The target was the XRE-family HTH domain of a DNA-binding transcriptional regulator from Bacillus.

Target sequence: MGKKRHNLIKARKRKNFTQEQLGALINKQKTVISNWETGYATPALDDAMQIAQILEEDIYNLFSGVEVQENQT

Starting antibody Fv, numbered sequentially along each chain: VH: QVQLVQSGAEVKKPGSSVKVSCKASGGTFSNYMLSWVRQAPGQGLEYLGWIIALYNKAKYNEKFKGRVTITADKSTSTAYMELSSLRSEDTAVYYCARLMTSYDKPDERVSYWGQGTMVTVSS VL: DVVMTQSPLSLPVTLGQPASISCRSSQSLLDDEGMTYLYWFQQRPGQSPRRLIYKVSNRSSGVPDRFSGSGSGTDFTLKISRVEAEDVGVYYCMQANDFPYTFGQGTKLEIK

The two are predicted to dock like this:
Amino acid sequence: MGKKRHNLIKARKRKNFTQEQLGALINKQKTVISNWETGYATPALDDAMQIAQILEEDIYNLFSGVEVQENQT
Amino acid sequence: QVQLVQSGAEVKKPGSSVKVSCKASGGTFSNYMLSWVRQAPGQGLEYLGWIIALYNKAKYNEKFKGRVTITADKSTSTAYMELSSLRSEDTAVYYCARLMTSYDKPDERVSYWGQGTMVTVSS
Amino acid sequence: DVVMTQSPLSLPVTLGQPASISCRSSQSLLDDEGMTYLYWFQQRPGQSPRRLIYKVSNRSSGVPDRFSGSGSGTDFTLKISRVEAEDVGVYYCMQANDFPYTFGQGTKLEIK
Repeated sequence: MGKKRHNLIKARKRKNFTQEQLGALINKQKTVISNWETGYATPALDDAMQIAQILEEDIYNLFSGVEVQENQT
Repeated sequence: QVQLVQSGAEVKKPGSSVKVSCKASGGTFSNYMLSWVRQAPGQGLEYLGWIIALYNKAKYNEKFKGRVTITADKSTSTAYMELSSLRSEDTAVYYCARLMTSYDKPDERVSYWGQGTMVTVSS
Repeated sequence: DVVMTQSPLSLPVTLGQPASISCRSSQSLLDDEGMTYLYWFQQRPGQSPRRLIYKVSNRSSGVPDRFSGSGSGTDFTLKISRVEAEDVGVYYCMQANDFPYTFGQGTKLEIK
């Protein structure tokens, strides 16, 4: 069970997006957003950057407290 | 004060298309979700889809996917809903609305509906 | 699709008396964060709908405090504490937890 990403949840709620709506903006299903927020999955860098831009938040603030795998390519 | 003003009533033949406009006046257009809802005469409400112009992103009820297209022109603060391959059961009043969610948090208490556009499809 | 079922479908009420409208969903309207996106709309005769309640119990701007919403899970209620003549119309619930967003079939409120 992953560690809950409270800052991601808070930023989404500040923008008044449902998980479904935020997912729609980046062509992801509601469950993908849910898995990122619960820490069950970690977004790829490109997805994390899109989320940070939409939510107008620093990417580190949104995803800190979990390991971020660096993209080797 | 924010208003949503829609284009006038239309009478159409089966098989044709209709494009309804929805102009926002006063306030921000591109930042909020604009919904399209229809109501057949004497019937309830049916959700068609939404658009957020800032992201140029629309989402459609699968029931209408392939026949409905929702677009926006930020320069004129106008959204459009186009319904193709019209059938008699598409006869309805079509509304644009800001009705449930706003990604602009301070405005959550506020909602608006356009005046509606009657589309009559008759053979 | 989530089915929204309203009862009653017709509601005759005496002026000044309370009214209550039920809305039931075919599945729980609770997201992973415990949020419920349940809305109530009023459509007066010959007019566009207007939103009364958002997120179960929050009144929209300009809506009188005689309107209140409550409920959780699958069962939701709109209450009017004292019906006035201007309250005549059709009332709809709507869910936005799952796309497509869906409305109840409507409740027609009439003055006896």

All structures and effects described here were predicted, and none rests on a binding measurement.

In the first step, light A96H was predicted to impair binding. Light Ala96, in CDR-L3, only grazed target Thr18. A histidine ring may have been too large for the space, but the variant could not be placed reliably on the target, so the cause remained uncertain. The starting design stayed the parent sequence, the basis for the next edit.

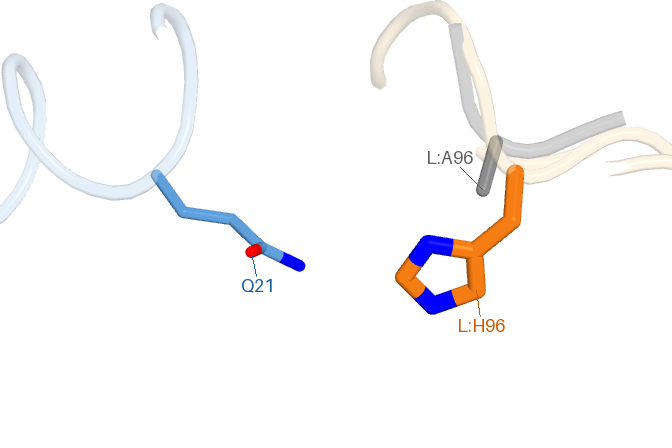
Light A96H is shown with target Gln21, the old side chain in gray, the new one in orange and the target residue in blue. These views use one predicted model apiece and draw its polar contacts as dashes; the text follows the consensus of the predictions, so the two can differ.

For light Y101F, the predicted effect was strongly negative. Light Tyr101, also in CDR-L3, formed hydrogen bonds with Glu20 and Gln21 on a target helix. Phenylalanine keeps the ring but lacks the hydroxyl, so the loss of those bonds was the likely cause, although the variant gave no dependable structure of the complex. The edit was dropped.

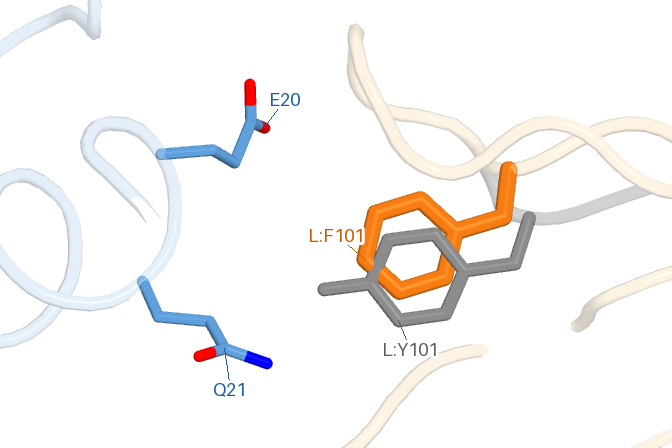
Light Y101F is shown with target Glu20 and Gln21.

Light Y37K was computed to be unfavorable and was not kept. In CDR-L1, light Tyr37 rested against Thr18 in a target loop. The variant's binding geometry was uncertain, but a flexible, charged lysine would plausibly be a poor substitute for that flat aromatic surface.

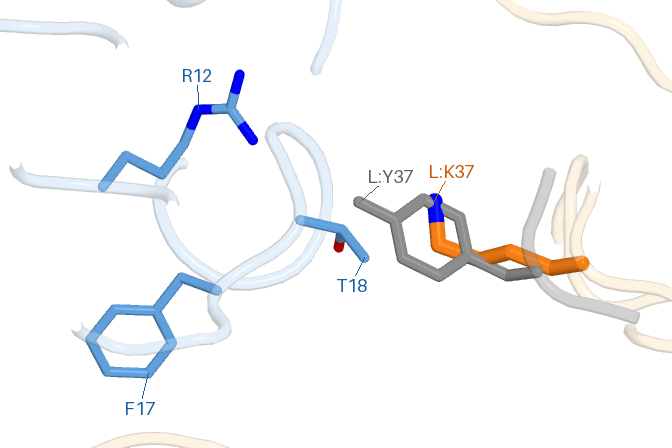
Light Y37K appears with target Arg12, Phe17 and Thr18.

With heavy Y55Q, the antibody was less likely to bind, by the model. Heavy Tyr55, in CDR-H2, lay against the hydrophobic target residues Leu25 and Ile54. Glutamine probably offered them too little nonpolar surface, though its own contacts could not be assigned. The tyrosine was retained.

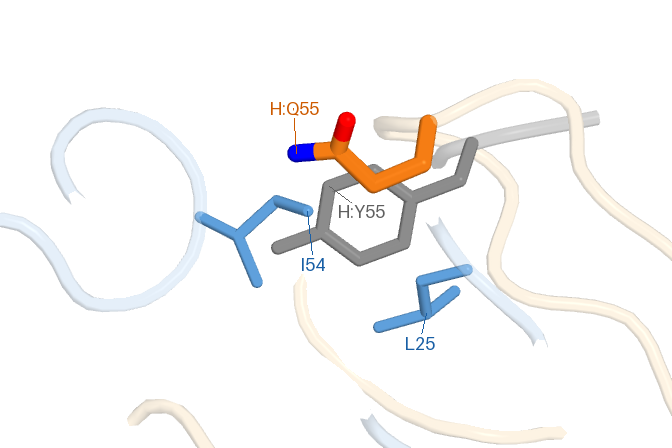
Heavy Y55Q is drawn with target Leu25 and Ile54.

The next step, heavy I52M, was predicted to improve binding. Heavy Ile52, in CDR-H2, made only marginal contact with target Phe17 and Leu25, whereas methionine packed against both and against target Gln21. Its longer, unbranched side chain apparently reached a largely nonpolar surface that isoleucine had left poorly covered. This variant became the parent sequence.

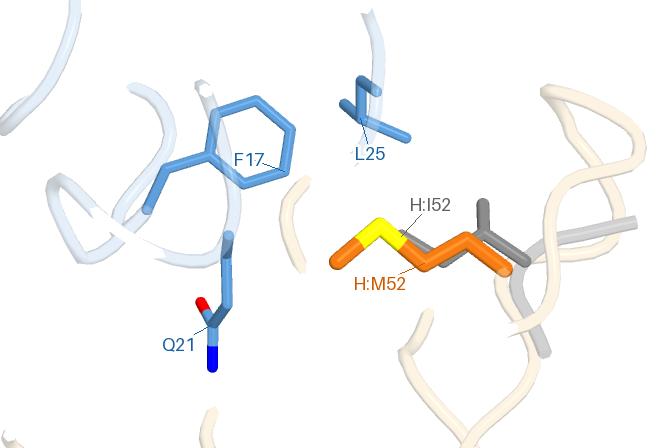
Heavy I52M is shown with target Phe17, Gln21 and Leu25.

Light E33R was computed to be highly unfavorable. In the parent sequence, light Glu33 of CDR-L1 lay against target Ile9 and Lys13. No trustworthy arrangement emerged for the variant, but reversing the charge near target Lys4, Arg12 and Lys13 probably turned attraction into repulsion. The edit was discarded.

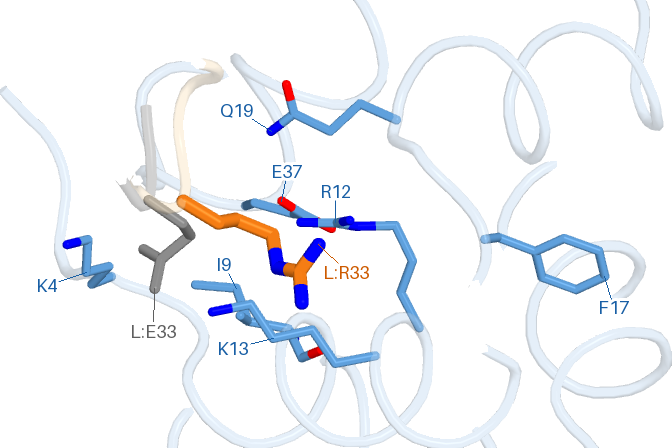
Light E33R is overlaid on the parent sequence's pose, with target residues including Lys4, Ile9, Arg12 and Lys13.

Light Y101Q had a negative predicted effect and was set aside. Glutamine made no persistent contact in place of the tyrosine's hydrogen bonds to target Glu20 and Gln21. Heavy Met52 also lost its packing against target Phe17, and heavy Tyr55 against target Ile54, while heavy Lys57 gained contact with target Ala24. A polar group without the reach and rigidity of tyrosine seemed insufficient.

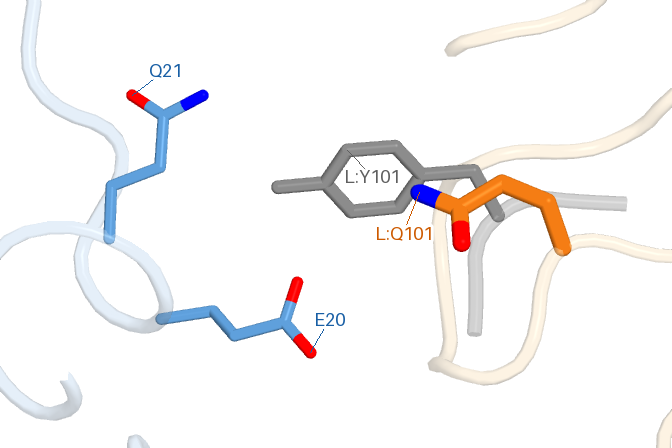
Light Y101Q appears with target Glu20 and Gln21.

By the model, light M35E made the antibody more likely to bind. Light Met35, in CDR-L1, had merely brushed target Lys13, and glutamate formed a salt bridge with it. Supplying the lysine with an opposite charge probably explained the gain. The edit joined heavy I52M in the parent sequence.

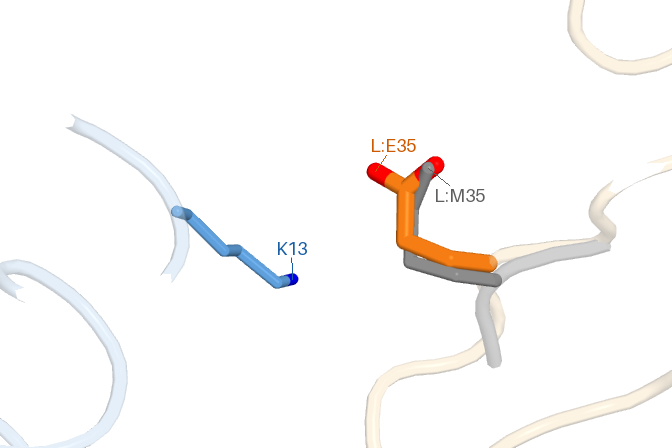
Light M35E is drawn with target Lys13.

Heavy P106E left predicted binding essentially unchanged. Heavy Pro106, in CDR-H3, scarcely reached target Arg14 and Asn16, and glutamate found no lasting partner, consistent with a position at the edge of the interface. The salt bridge between light Glu35 and target Lys13 was absent in this variant, and the contacts did not explain why that carried no evident cost. Proline was kept.

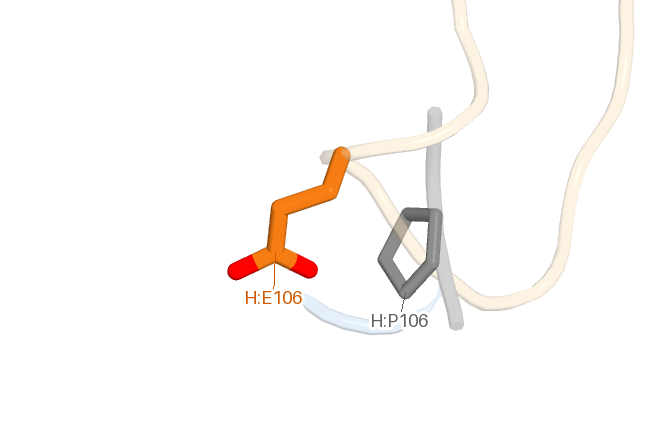
Heavy P106E is shown with the earlier antibody overlaid on the new pose and no target residue close enough to draw.

Heavy Y55E was predicted to impair binding severely. Heavy Tyr55 at this stage covered target Phe17, Leu25 and Ile54, of which glutamate touched only Leu25. Lost aromatic packing and the cost of placing a charge against a hydrophobic patch probably both contributed. The parent sequence was unchanged.

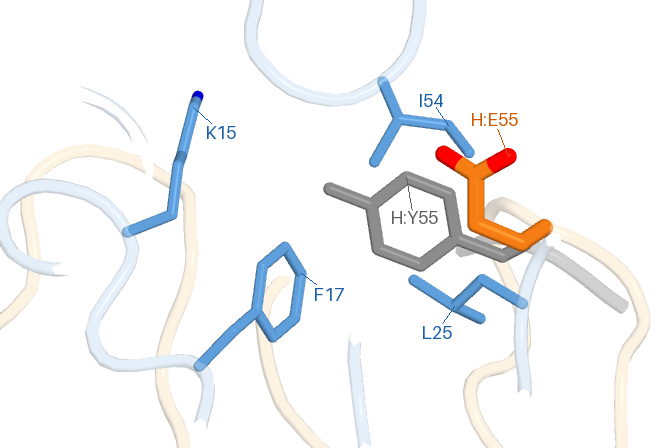
Heavy Y55E appears with target Lys15, Phe17, Leu25 and Ile54.

In the following step, light E35Q was computed to be unfavorable. The salt bridge to target Lys13 disappeared, and glutamine held no stable contact with the target. Because the two side chains are nearly the same shape, this comparison pointed to charge as the useful property of light Glu35, which was retained.

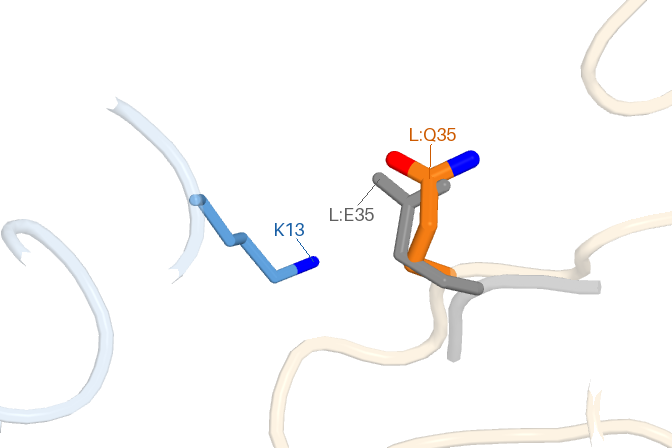
Light E35Q is shown with target Lys13.

The heavy Y55M variant was much less likely to bind, by the model, and was not carried forward. Methionine kept the contact with target Ile54 and reached target Gln50, but left target Phe17 and Leu25, and the antibody moved on the target. New contacts joined heavy Asn31 to target Glu56, heavy Met33 to target Phe17, and heavy Trp50 to target Leu25. Meanwhile, packing was lost between heavy Met52 and target Gln21, heavy Tyr103 and target Phe17, and heavy Glu108 and target Asn16. Taken with the glutamine and glutamate variants, this suggested that the position needed the broad ring of tyrosine, and that hydrophobicity alone was not enough.

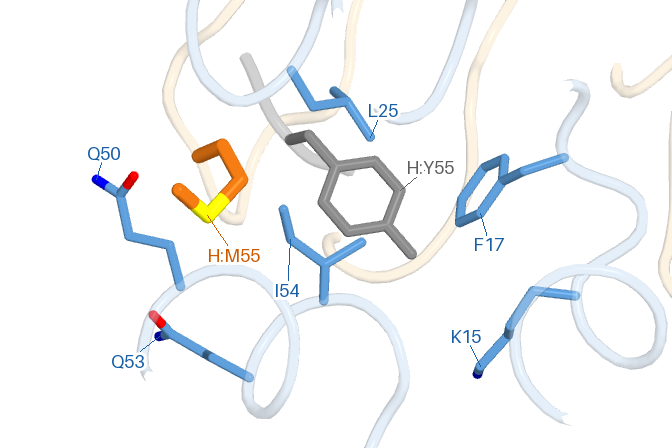
Heavy Y55M is drawn with target residues including Phe17, Leu25, Gln50 and Ile54.

The predicted effect of light D32Y was negative. Light Asp32, in CDR-L1, formed hydrogen bonds with target Gln19 and Ser34 and sat against target Thr38. Tyrosine only leaned on target Ser34, suggesting that a bulky ring was ill suited to this polar site. Aspartate stayed in place.

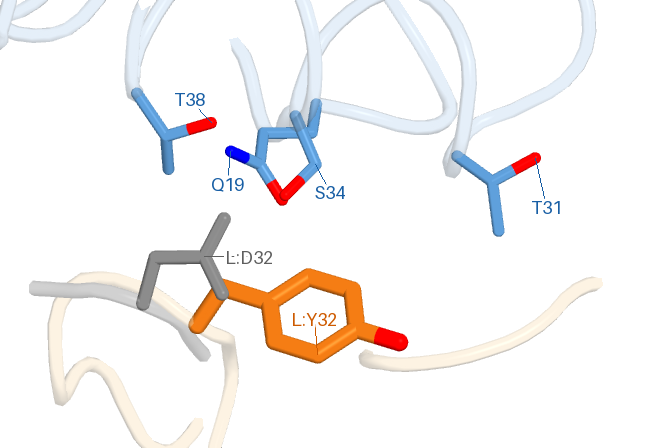
Light D32Y appears with target Gln19, Thr31, Ser34 and Thr38.

Light Y101H was computed to be strongly unfavorable and was rejected. Histidine kept a hydrogen bond to target Glu20 but lost the packing against it and the bond to target Gln21. The antibody settled differently, giving up the salt bridge from heavy Lys59 to target Glu20 and the packing of heavy Tyr55 and Tyr103 against target Ile54 and Phe17, respectively. New contacts from heavy Trp50 to target Glu20, heavy Lys57 to target Ala24, and light Glu33 to target Arg12 apparently did not compensate. All three replacements of light Tyr101 thus suggested a need for a hydroxyl held at the right distance by a rigid ring.

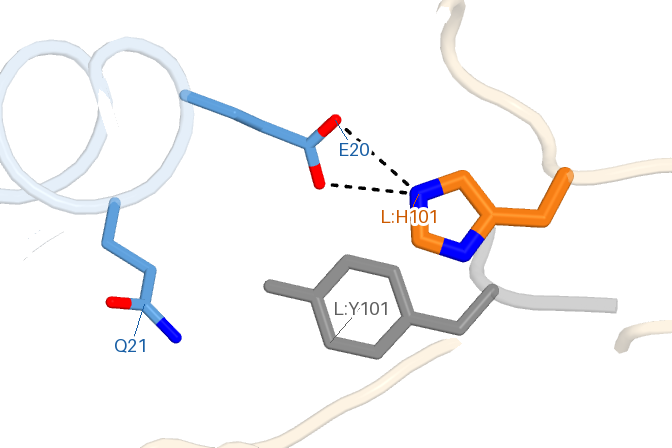
Light Y101H is shown with target Glu20 and Gln21.

For light N97E, the predicted effect was about neutral. Light Asn97, in CDR-L3, had engaged target Lys30 through a backbone hydrogen bond, and glutamate formed a salt bridge instead. Elsewhere, light Asp32 lost its hydrogen bond to target Gln19, and light Glu35 its salt bridge to target Lys13. The gain and the losses may have cancelled, and the edit was not adopted.

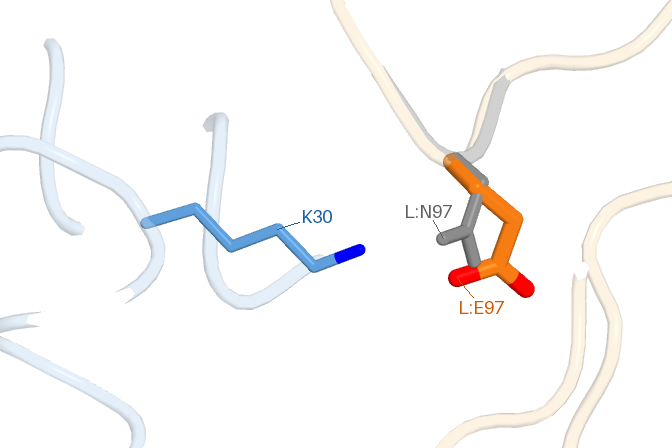
Light N97E is drawn with target Lys30.

Light E33D was predicted to improve binding. Light Glu33 had formed a salt bridge with target Lys4 and rested against target Ile9 and Lys13. Aspartate paired with target Arg12 instead, stayed against target Lys13 and added a backbone hydrogen bond to it. Nearby, light Asp31 gained a salt bridge with target Lys30, and light Glu35 gained packing against target Lys13. The shorter acid seemed to let CDR-L1 sit more snugly, outweighing the approach of light Asp32 and Asp33 to the like-charged target Glu37. The edit entered the parent sequence.

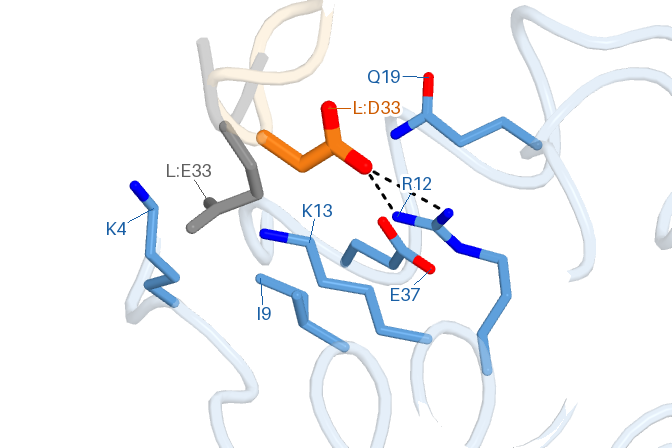
Light E33D appears with target residues including Lys4, Ile9, Arg12, Lys13 and Glu37.

Light D32T was computed to be neither favorable nor unfavorable. Threonine preserved the hydrogen bonds to target Gln19 and Ser34 and removed a negative charge near target Glu37. Together with the tyrosine variant, this suggested that small size and hydrogen bonding mattered more here than charge. The parent sequence kept aspartate.

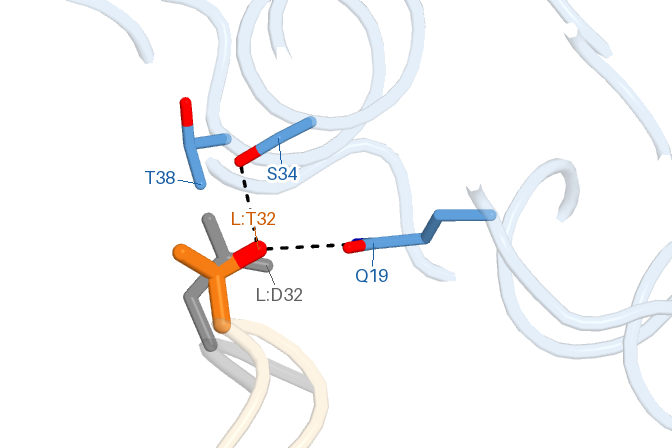
Light D32T is shown with target Gln19, Ser34 and Thr38.

The best design overall combined heavy I52M with light E33D/M35E. By the model, it was far more likely to bind than the starting antibody, and its interface was predicted with confidence.

Final sequence: VH: QVQLVQSGAEVKKPGSSVKVSCKASGGTFSNYMLSWVRQAPGQGLEYLGWIMALYNKAKYNEKFKGRVTITADKSTSTAYMELSSLRSEDTAVYYCARLMTSYDKPDERVSYWGQGTMVTVSS VL: DVVMTQSPLSLPVTLGQPASISCRSSQSLLDDDGETYLYWFQQRPGQSPRRLIYKVSNRSSGVPDRFSGSGSGTDFTLKISRVEAEDVGVYYCMQANDFPYTFGQGTKLEIK

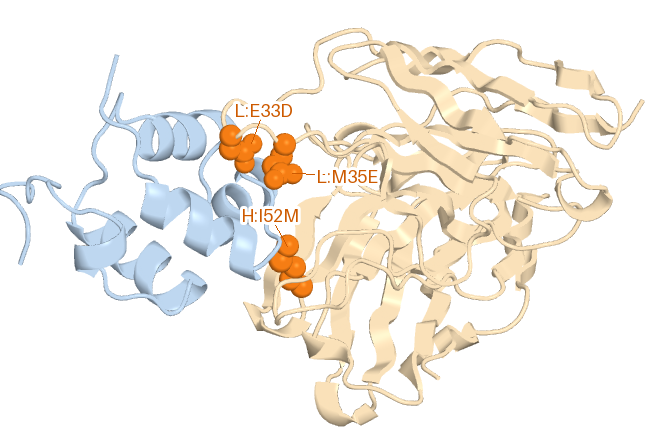
The whole final complex is shown with the target in pale blue, the antibody in pale orange and the side chains that differ from the start as orange spheres.

The predictions favored a binder that covered the target's hydrophobic patch with its heavy chain and met the target's basic residues with its light chain. The patch formed by target Phe17, Leu25 and Ile54 was best served by a long, flexible nonpolar side chain at heavy 52 and tyrosine at heavy 55, supported by heavy Tyr103. Target Glu20 and Gln21 favored the hydroxyl-bearing ring of light Tyr101, with heavy Lys59 supplying a salt bridge to the former, while target Thr18 was suited by light Tyr37. Toward target Arg12 and Lys13, the preferred residues were acidic, with aspartate at light 33 and glutamate at light 35, and light Asp31 and Asp98 paired with target Lys30. Light 32 called for a small hydrogen-bonding residue facing target Gln19 and Ser34.

The predictions disfavored every tested replacement of the tyrosines at heavy 55, light 37 and light 101, as well as bulky rings at light 32 and 96, a positive charge at light 33 and loss of charge at light 35. Extra acids at heavy 106 and light 97 brought no computed benefit. Added negative charge was favored only where it met a basic target residue without costing other contacts.